Substitutions in a minibinder against a Streptomyces I36 protein

The target was a peptidase inhibitor family I36 protein from Streptomyces scopuliridis: MSPGTRALSDCRVGWVCFWEREDFTGAASSAVALGPGERWYVPANLRGKISSAANNSNWSVHLYSDQCATVRLPAKFVASALTATPCSGGGTWNNKLDYIERAA

The starting design was an 88-residue helical minibinder: NLLKEKLKEKKKIFKDYIEELLKEIKKAPKKEKKKIKKLAKKLQKMIDNGASVEEVKKVLKEALKKAPSKSDAYFKQFAYGFLFYISN

Modelled complex:
């Protein structure tokens, strides 16, 4: 594991960022240059592991999982712990993100 | 005069964003909501009194140091959210 500077400050302007652990820690990946209606899929090394997120873009994104009804992460919002986001299929959104889609 | 208008606009923008964040924590446990609302009112007062971005960041960072547990998930979401917003 690379614990480097996976802090919230690594999420550059225009990016939508995702982390393996709560509080923006652990392995990370970002959706960069996401256009309207475009999707970004969680990469294989983070599949089933995403626990926090930050949207440093000017657009809302929708979170998709085969287990949960879609929820929205508004522009400039963070989810420091997806364990705090209820999932319609049971439990929480923690470790369930499959992909996002830029709303507009 | 232009500077005064820009400062007035920034105060409104920051306060509006705090209100947006407060909407997102309505599901939080009652104890967390009380802590969040208390911090929000403090931040709004600081902003109204002309506090610098760095002063606001310092308050948010101190608040986050005092909320290390998972039971403060909504509080951390609020505090990190505003810190993130004013840093960008």
């Amino acid at each position: 594991m690379s614990p480097g500077t996976r802090a919230l400050s690594d999420c550059r302007v225009g990016w939508v960022c995702f982390w393996e652990r709560e509080d923006f820690t652990g392995a990370a990946s970002s959706a960069v240059a996401l256009g309207p209606g475009e999707r970004w899929y969680v990469p294989a090394n983070l599949r089933g592991k995403i626990s926090s997120a930050a949207n440093n873009s000017n657009w809302s994104v929708h979170l998709y999982s085969d287990q949960c009804a879609t929820v929205r992460l508004p522009a400039k919002f963070v989810a420091s712990a997806l364990t705090a986001t209820p999932c319609s299929g049971g439990g929480t959104w923690n470790n369930k993100l499959d992909y996002i889609e830029r709303a507009a | 005069n232009l500077l005064k208008e820009k400062l007035k606009e920034k105060k409104k923008i920051f306060k509006d964003y705090i209100e947006e964040l407060l909407k997102e924590i309505k599901k939080a446990p009652k104890k967390e909501k009380k802590k969040i609302k208390k911090l929000a009112k403090k931040l709004q007062k600081m902003i109204d009194n002309g506090a610098s971005v760095e002063e606001v960041k310092k308050v948010l960072k101190e608040a986050l140091k005092k909320a290390p547990s998972k039971s403060d998930a909504y509080f951390k979401q609020f505090a990190y959210g505003f810190l993130f917003y004013i840093s960008n």

At the outset, the binder's first helix lay against target Phe77. Its fourth helix reached from target Asp23 and Phe24 to a patch around Leu8, Asn56 and Val78. All structures and binding effects here were computed, and none was tested experimentally.

Trial 1. We began with E24I and K70F. Binder Glu24 had rested on target Phe77, and loop residue Lys70 had grazed target Glu22. Predicted binding improved, and this became the running best. Ile24 still met Phe77, perhaps suiting the ring better than an acid, while Phe70 found no steady partner. Binder Ile13 gained target Asn58 and Ala75, but binder Tyr17 and Tyr74 lost hydrogen bonds to the target backbone, and binder Lys10 approached the like-charged target Lys76. Neither substitution could be credited alone.

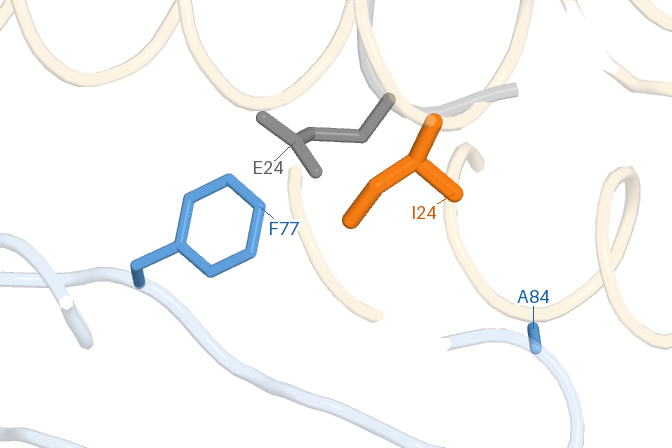
E24I is shown with target Phe77 and Ala84, with the old side chain gray, the new one orange and the target blue. Each close-up shows one of several predicted models, with close polar atoms joined by dashes; the discussion ignores those that don't recur across predictions.

Trial 2. K76H, L83N and F84D altered the fourth helix. Binder Lys76 had formed a salt bridge with target Asp23, Leu83 had touched target Thr5, and Phe84 had nestled among target Leu8, Ala54, Asn55, Asn56, Lys76 and Val78. The trio seemed to diminish predicted affinity sharply. No reliable complex emerged. Burying an acid in place of a ring was probably costly, as was trading lysine for a mostly neutral histidine.

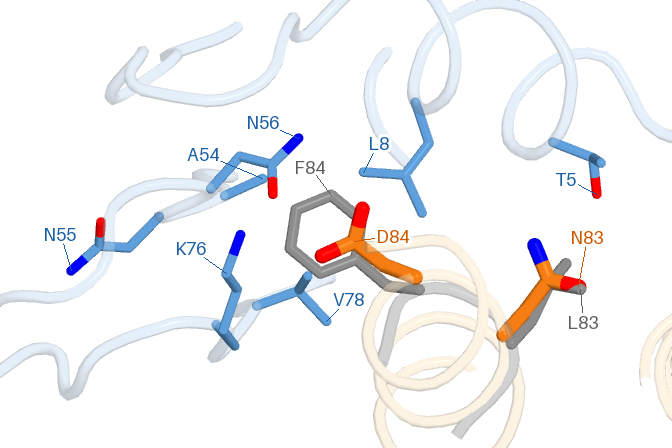
F84D and L83N are shown with target Thr5, Leu8, Asn56 and Val78.

Trial 3. K30E and K37E reversed two charges on the second helix, where neither lysine had steadily touched the target. The computed consequence for complex formation was a loss. The glutamates made no lasting contacts either, yet binder Ile13 left target Asn58, and binder Asp16 lost a salt bridge to target Arg72. Direct contacts did not explain these distant effects.

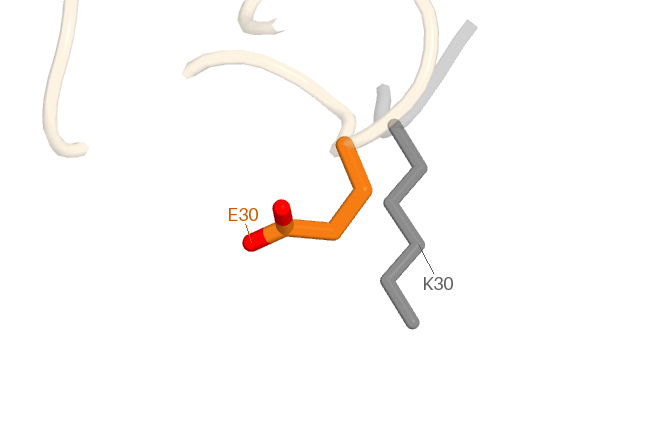
K30E is shown, with no target residue near enough to draw.

Trial 4. Next came E20Q and Q77L. Binder Glu20 had paired with target Arg72 and touched Pro74 and Phe77, while binder Gln77 had hydrogen-bonded to the backbone of target Val78 and Ser80. This form was predicted to perform far worse than the running best. Its placement became uncertain, plausibly because glutamine could not keep the salt bridge and leucine's side chain could not hydrogen-bond.

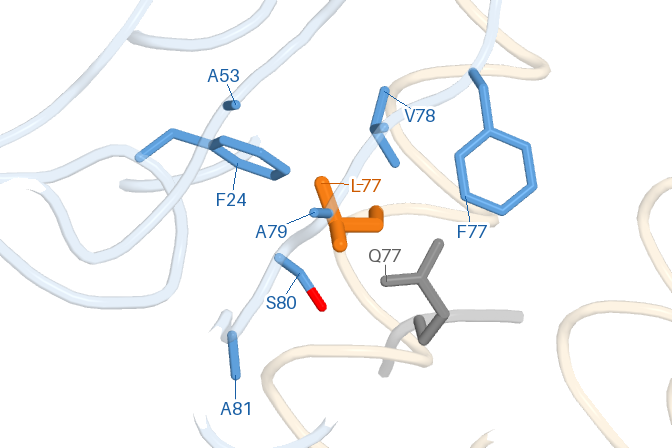
Q77L is shown with target Val78, Ala79 and Ser80.

Trial 5. Q77V and F84A replaced the same hydrogen-bonding glutamine and the ring beside target Leu8 and Val78. Their modeled effect on binding was strongly negative. No dependable arrangement was found. Valine lacked the amide, and alanine presumably left the ring's space unfilled.

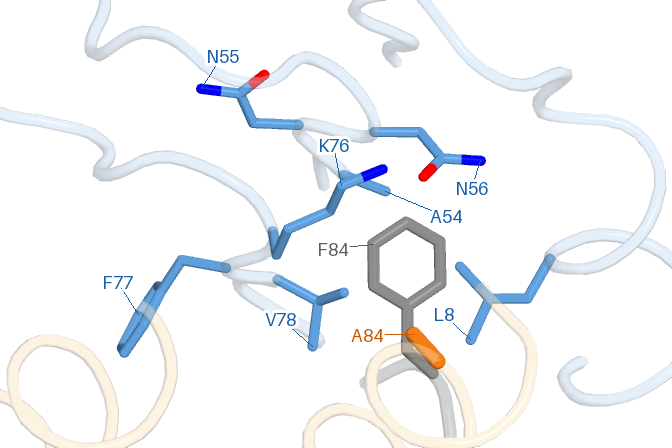
F84A is shown with target Leu8, Ala54, Asn56 and Val78.

Trial 6. We then come to K10F, I24E and S71A. Binder Lys10 had sat near target Lys76, Ile24 had touched target Phe77, and Ser71 had lacked a steady partner. So edited, the binder was predicted to bind much more strongly, and it became the running best. Phe10 packed against target Phe77, while Ala71 and the restored Glu24 made no lasting contact. Binder Ile13 shifted from target Asn58, Ala75 and Lys76 onto Pro74 and Phe77, and binder Tyr17 also gained Pro74. Exchanging charge repulsion for aromatic packing was a likely reason, though K10F was never tried alone.

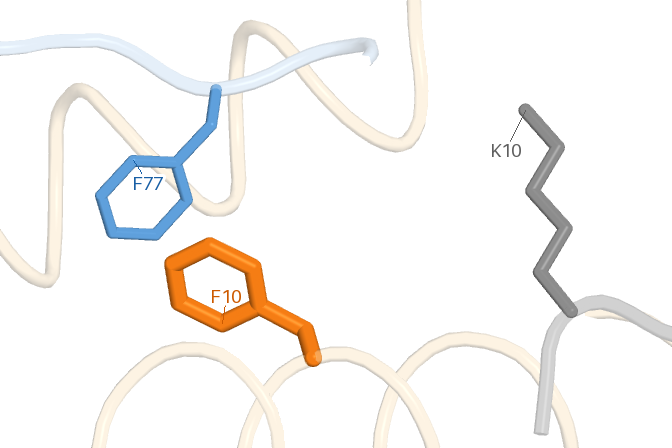
K10F is shown with target Phe77.

Trial 7. Y17F, K76N and Q77I followed. Binder Tyr17 had covered target Val71, Pro74 and Phe77, Lys76 had paired with target Asp23, and Gln77 had bonded to target Val78 and Ser80. Computed binding worsened greatly. The binder had no trustworthy position, probably because the salt bridge and the amide's bonds vanished together. The cost of losing the tyrosine hydroxyl stayed unknown.

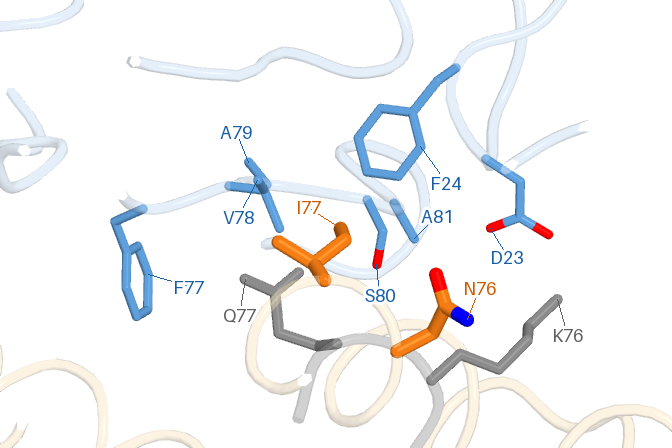
Q77I and K76N are shown with target Asp23, Val78 and Ser80.

Trial 8. F70K restored the loop lysine, and Y85F removed a hydroxyl. Binder Phe70 had by now been brushing target Glu22, and Tyr85 had leaned on target Lys76. The pair appeared to lower predicted affinity greatly. Lys70 skimmed target Glu22 and Thr83, and Phe85 still met target Lys76. Binder Glu20 gained target Arg72 and Pro74, and Tyr17 gained target Lys76, but binder Phe10 and Ile13 left target Phe77, with Ile13 also leaving Pro74. That lost packing may have outweighed the gains, although its cause was unclear.

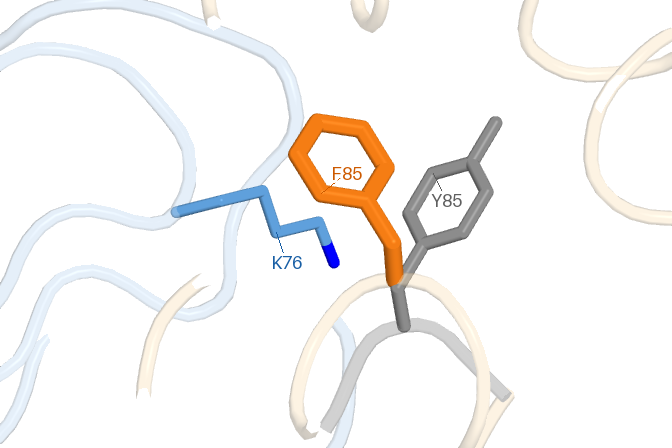
Y85F is shown with target Lys76.

Trial 9. K61I and A73F changed two marginal contacts. Binder Lys61 had grazed target Met1, and Ala73 had lain just within reach of target Ser80, Ala81 and Ala84. For complex formation, the prediction was a large loss. No convincing complex formed, perhaps because a ring could not fit where a methyl group had.

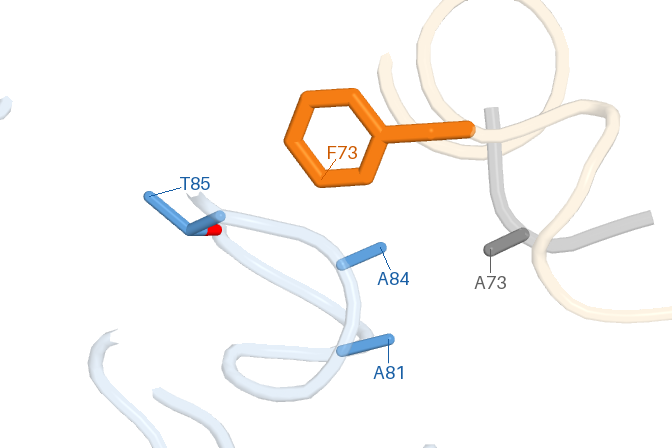
A73F is shown with target Ala81, Ala84 and Thr85.

Trial 10. Y17D, K61M and N88E came together. Binder Tyr17 had covered target Val71, Pro74 and Phe77, Lys61 had brushed target Met1, and Asn88 had hydrogen-bonded to target Asn56. Against the target, this form fared far worse than the running best in the models. Its position was unresolved. Aspartate seemed ill-suited to the tyrosine's nonpolar surroundings, and glutamate may have disturbed the terminal bond.

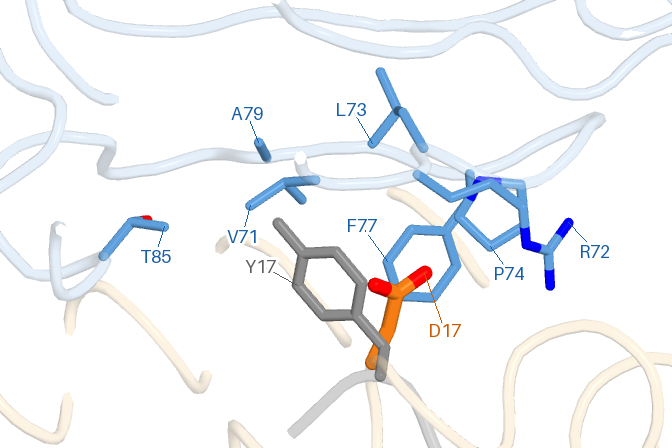
Y17D is shown with target Val71, Pro74 and Phe77.

Trial 11. I13A, K76L and F84Q involved both contact helices. Binder Ile13 had packed against target Pro74 and Phe77, Lys76 had paired with target Asp23, and Phe84 had filled the patch around target Leu8. The predicted effect on binding was heavily negative. No reliable placement remained, likely because two hydrophobic contacts and a charge pair were compromised at once.

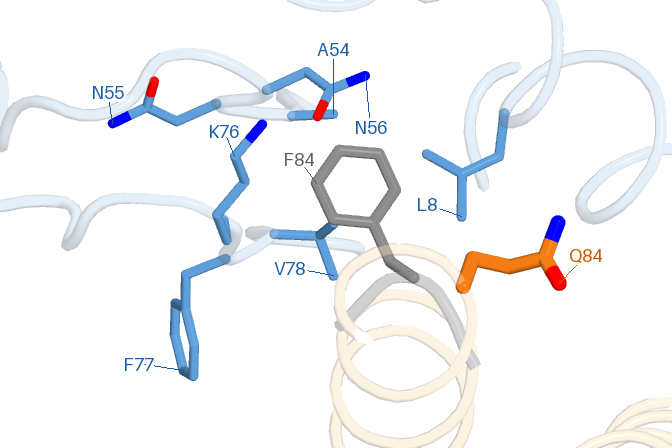
F84Q is shown with target Leu8, Asn56, Phe77 and Val78.

Trial 12. K37E accompanied A73F. Binder Lys37 had held no steady contact, and Ala73 had lightly met target Ser80, Ala81 and Ala84. With these substitutions, the binder was expected to bind much less strongly. Its placement was again uncertain. Sharing A73F with trial 9 strengthened the case for crowding, although K37E had also featured in a setback.

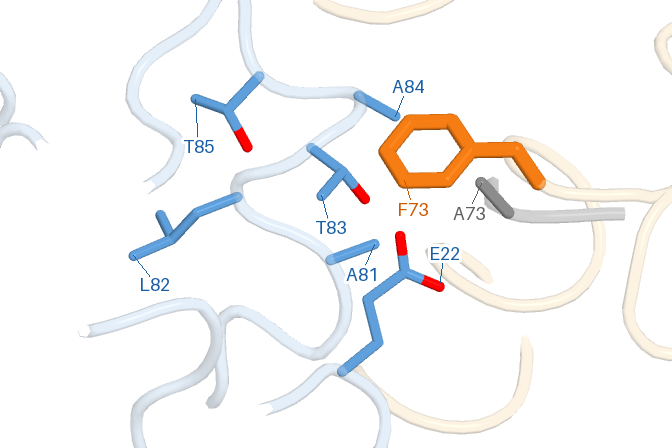
A73F is shown with target Ala81, Thr83, Ala84 and Thr85.

Trial 13. K65L and Q77M replaced a binder lysine resting on target Met1 and the glutamine bonded to target Val78 and Ser80. Modeled binding worsened markedly. No credible complex resulted. Methionine had roughly glutamine's reach without its amide, suggesting that the hydrogen bonds mattered, though K65L may have contributed.

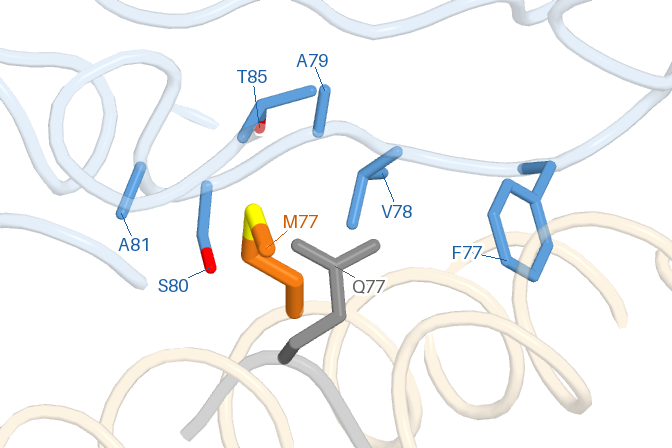
Q77M is shown with target Val78, Ala79 and Ser80.

Trial 14. L21F, K61I and L83A were combined. Binder Leu21 had touched target Val71 and Thr85, Lys61 had skimmed target Met1, and Leu83 had met target Thr5. They seemed to reduce computed affinity steeply. The binder could not be placed with confidence. Phe21 may have been too bulky and Ala83 too small, and a role for K61I remained possible.

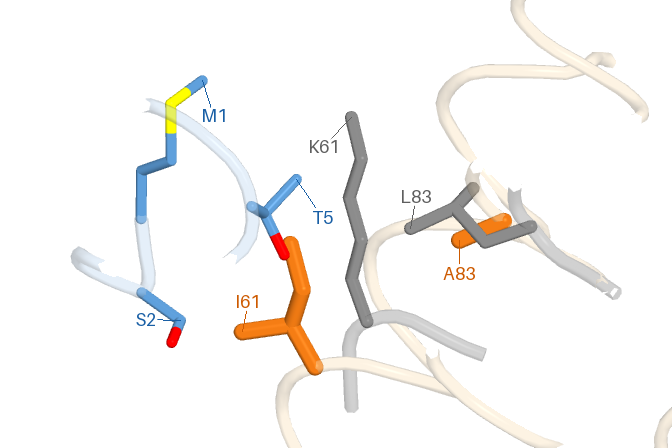
K61I and L83A are shown with target Met1, Ser2 and Thr5.

Trial 15. Y17V, Y80V and L83H altered three packing residues. Binder Tyr17 had lain on target Val71, Pro74 and Phe77, Tyr80 had spanned target Gly4, Thr5, Asp23, Phe24 and Ser80, and Leu83 had touched target Thr5. The modeled consequence for the complex was a severe loss. No dependable arrangement emerged, presumably because valines could not cover what the rings had.

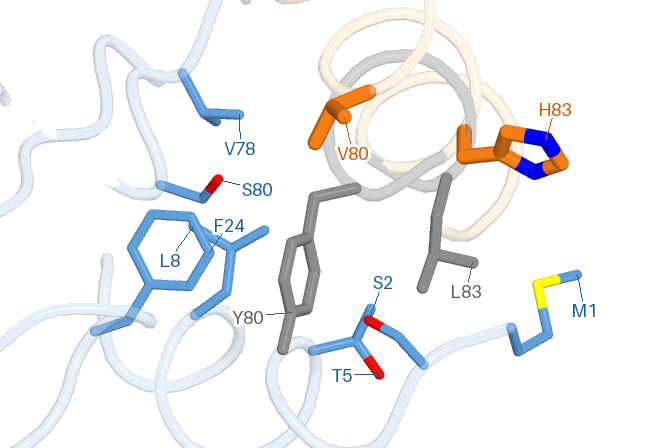
Y80V and L83H are shown with target Thr5, Leu8, Phe24 and Ser80.

Trial 16. I13M, Y17L and Y80E replaced two binder residues on target Pro74 and Phe77, along with the tyrosine beside target Asp23 and Phe24. This form was predicted to perform far below the running best. Its position was uncertain. Glu80 might have repelled target Asp23, while the other two could have fitted less snugly.

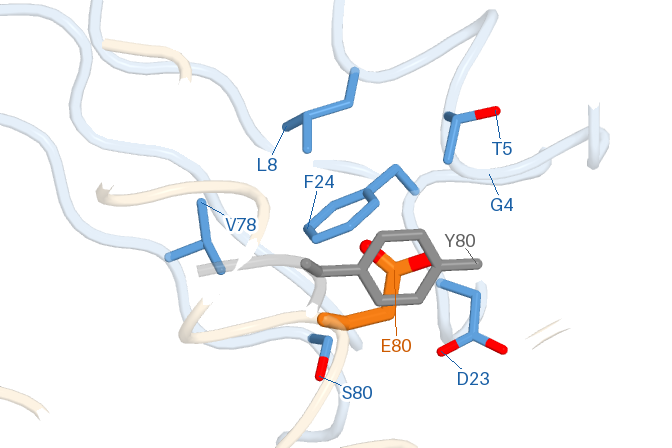
Y80E is shown with target Thr5, Asp23, Phe24 and Ser80.

The overall best came from trial 6. It carried K10F, K70F and S71A, with position 24 back to glutamate. Its interface was confidently modeled, and its predicted binding far exceeded that of the start: NLLKEKLKEFKKIFKDYIEELLKEIKKAPKKEKKKIKKLAKKLQKMIDNGASVEEVKKVLKEALKKAPSFADAYFKQFAYGFLFYISN

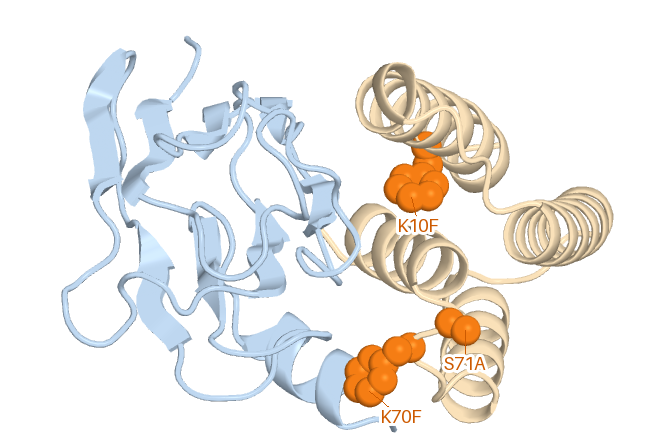
The final complex shows the target in pale blue, the binder in pale orange and the side chains differing from the start as orange spheres.

What did this target want? Substitutions always came in groups, so single-position preferences remained inferences. The predictions favored a hydrophobic first-helix face, with binder Phe10, Ile13, Tyr17 and Leu21 covering target Val71, Pro74 and Phe77. On the fourth helix, they favored rings at binder 80 and 84 against target Phe24 and the Leu8 patch, with Leu83 on target Thr5. They also favored a positive charge at binder 76 for target Asp23, and an amide at binder 77 for target Val78 and Ser80. Binder Phe70 and Tyr85 seemed worth keeping as a pair. The models argued against bulk at binder 73, nonpolar side chains at 77, small or acidic replacements for the interface rings, and a positive charge at 10 facing target Lys76.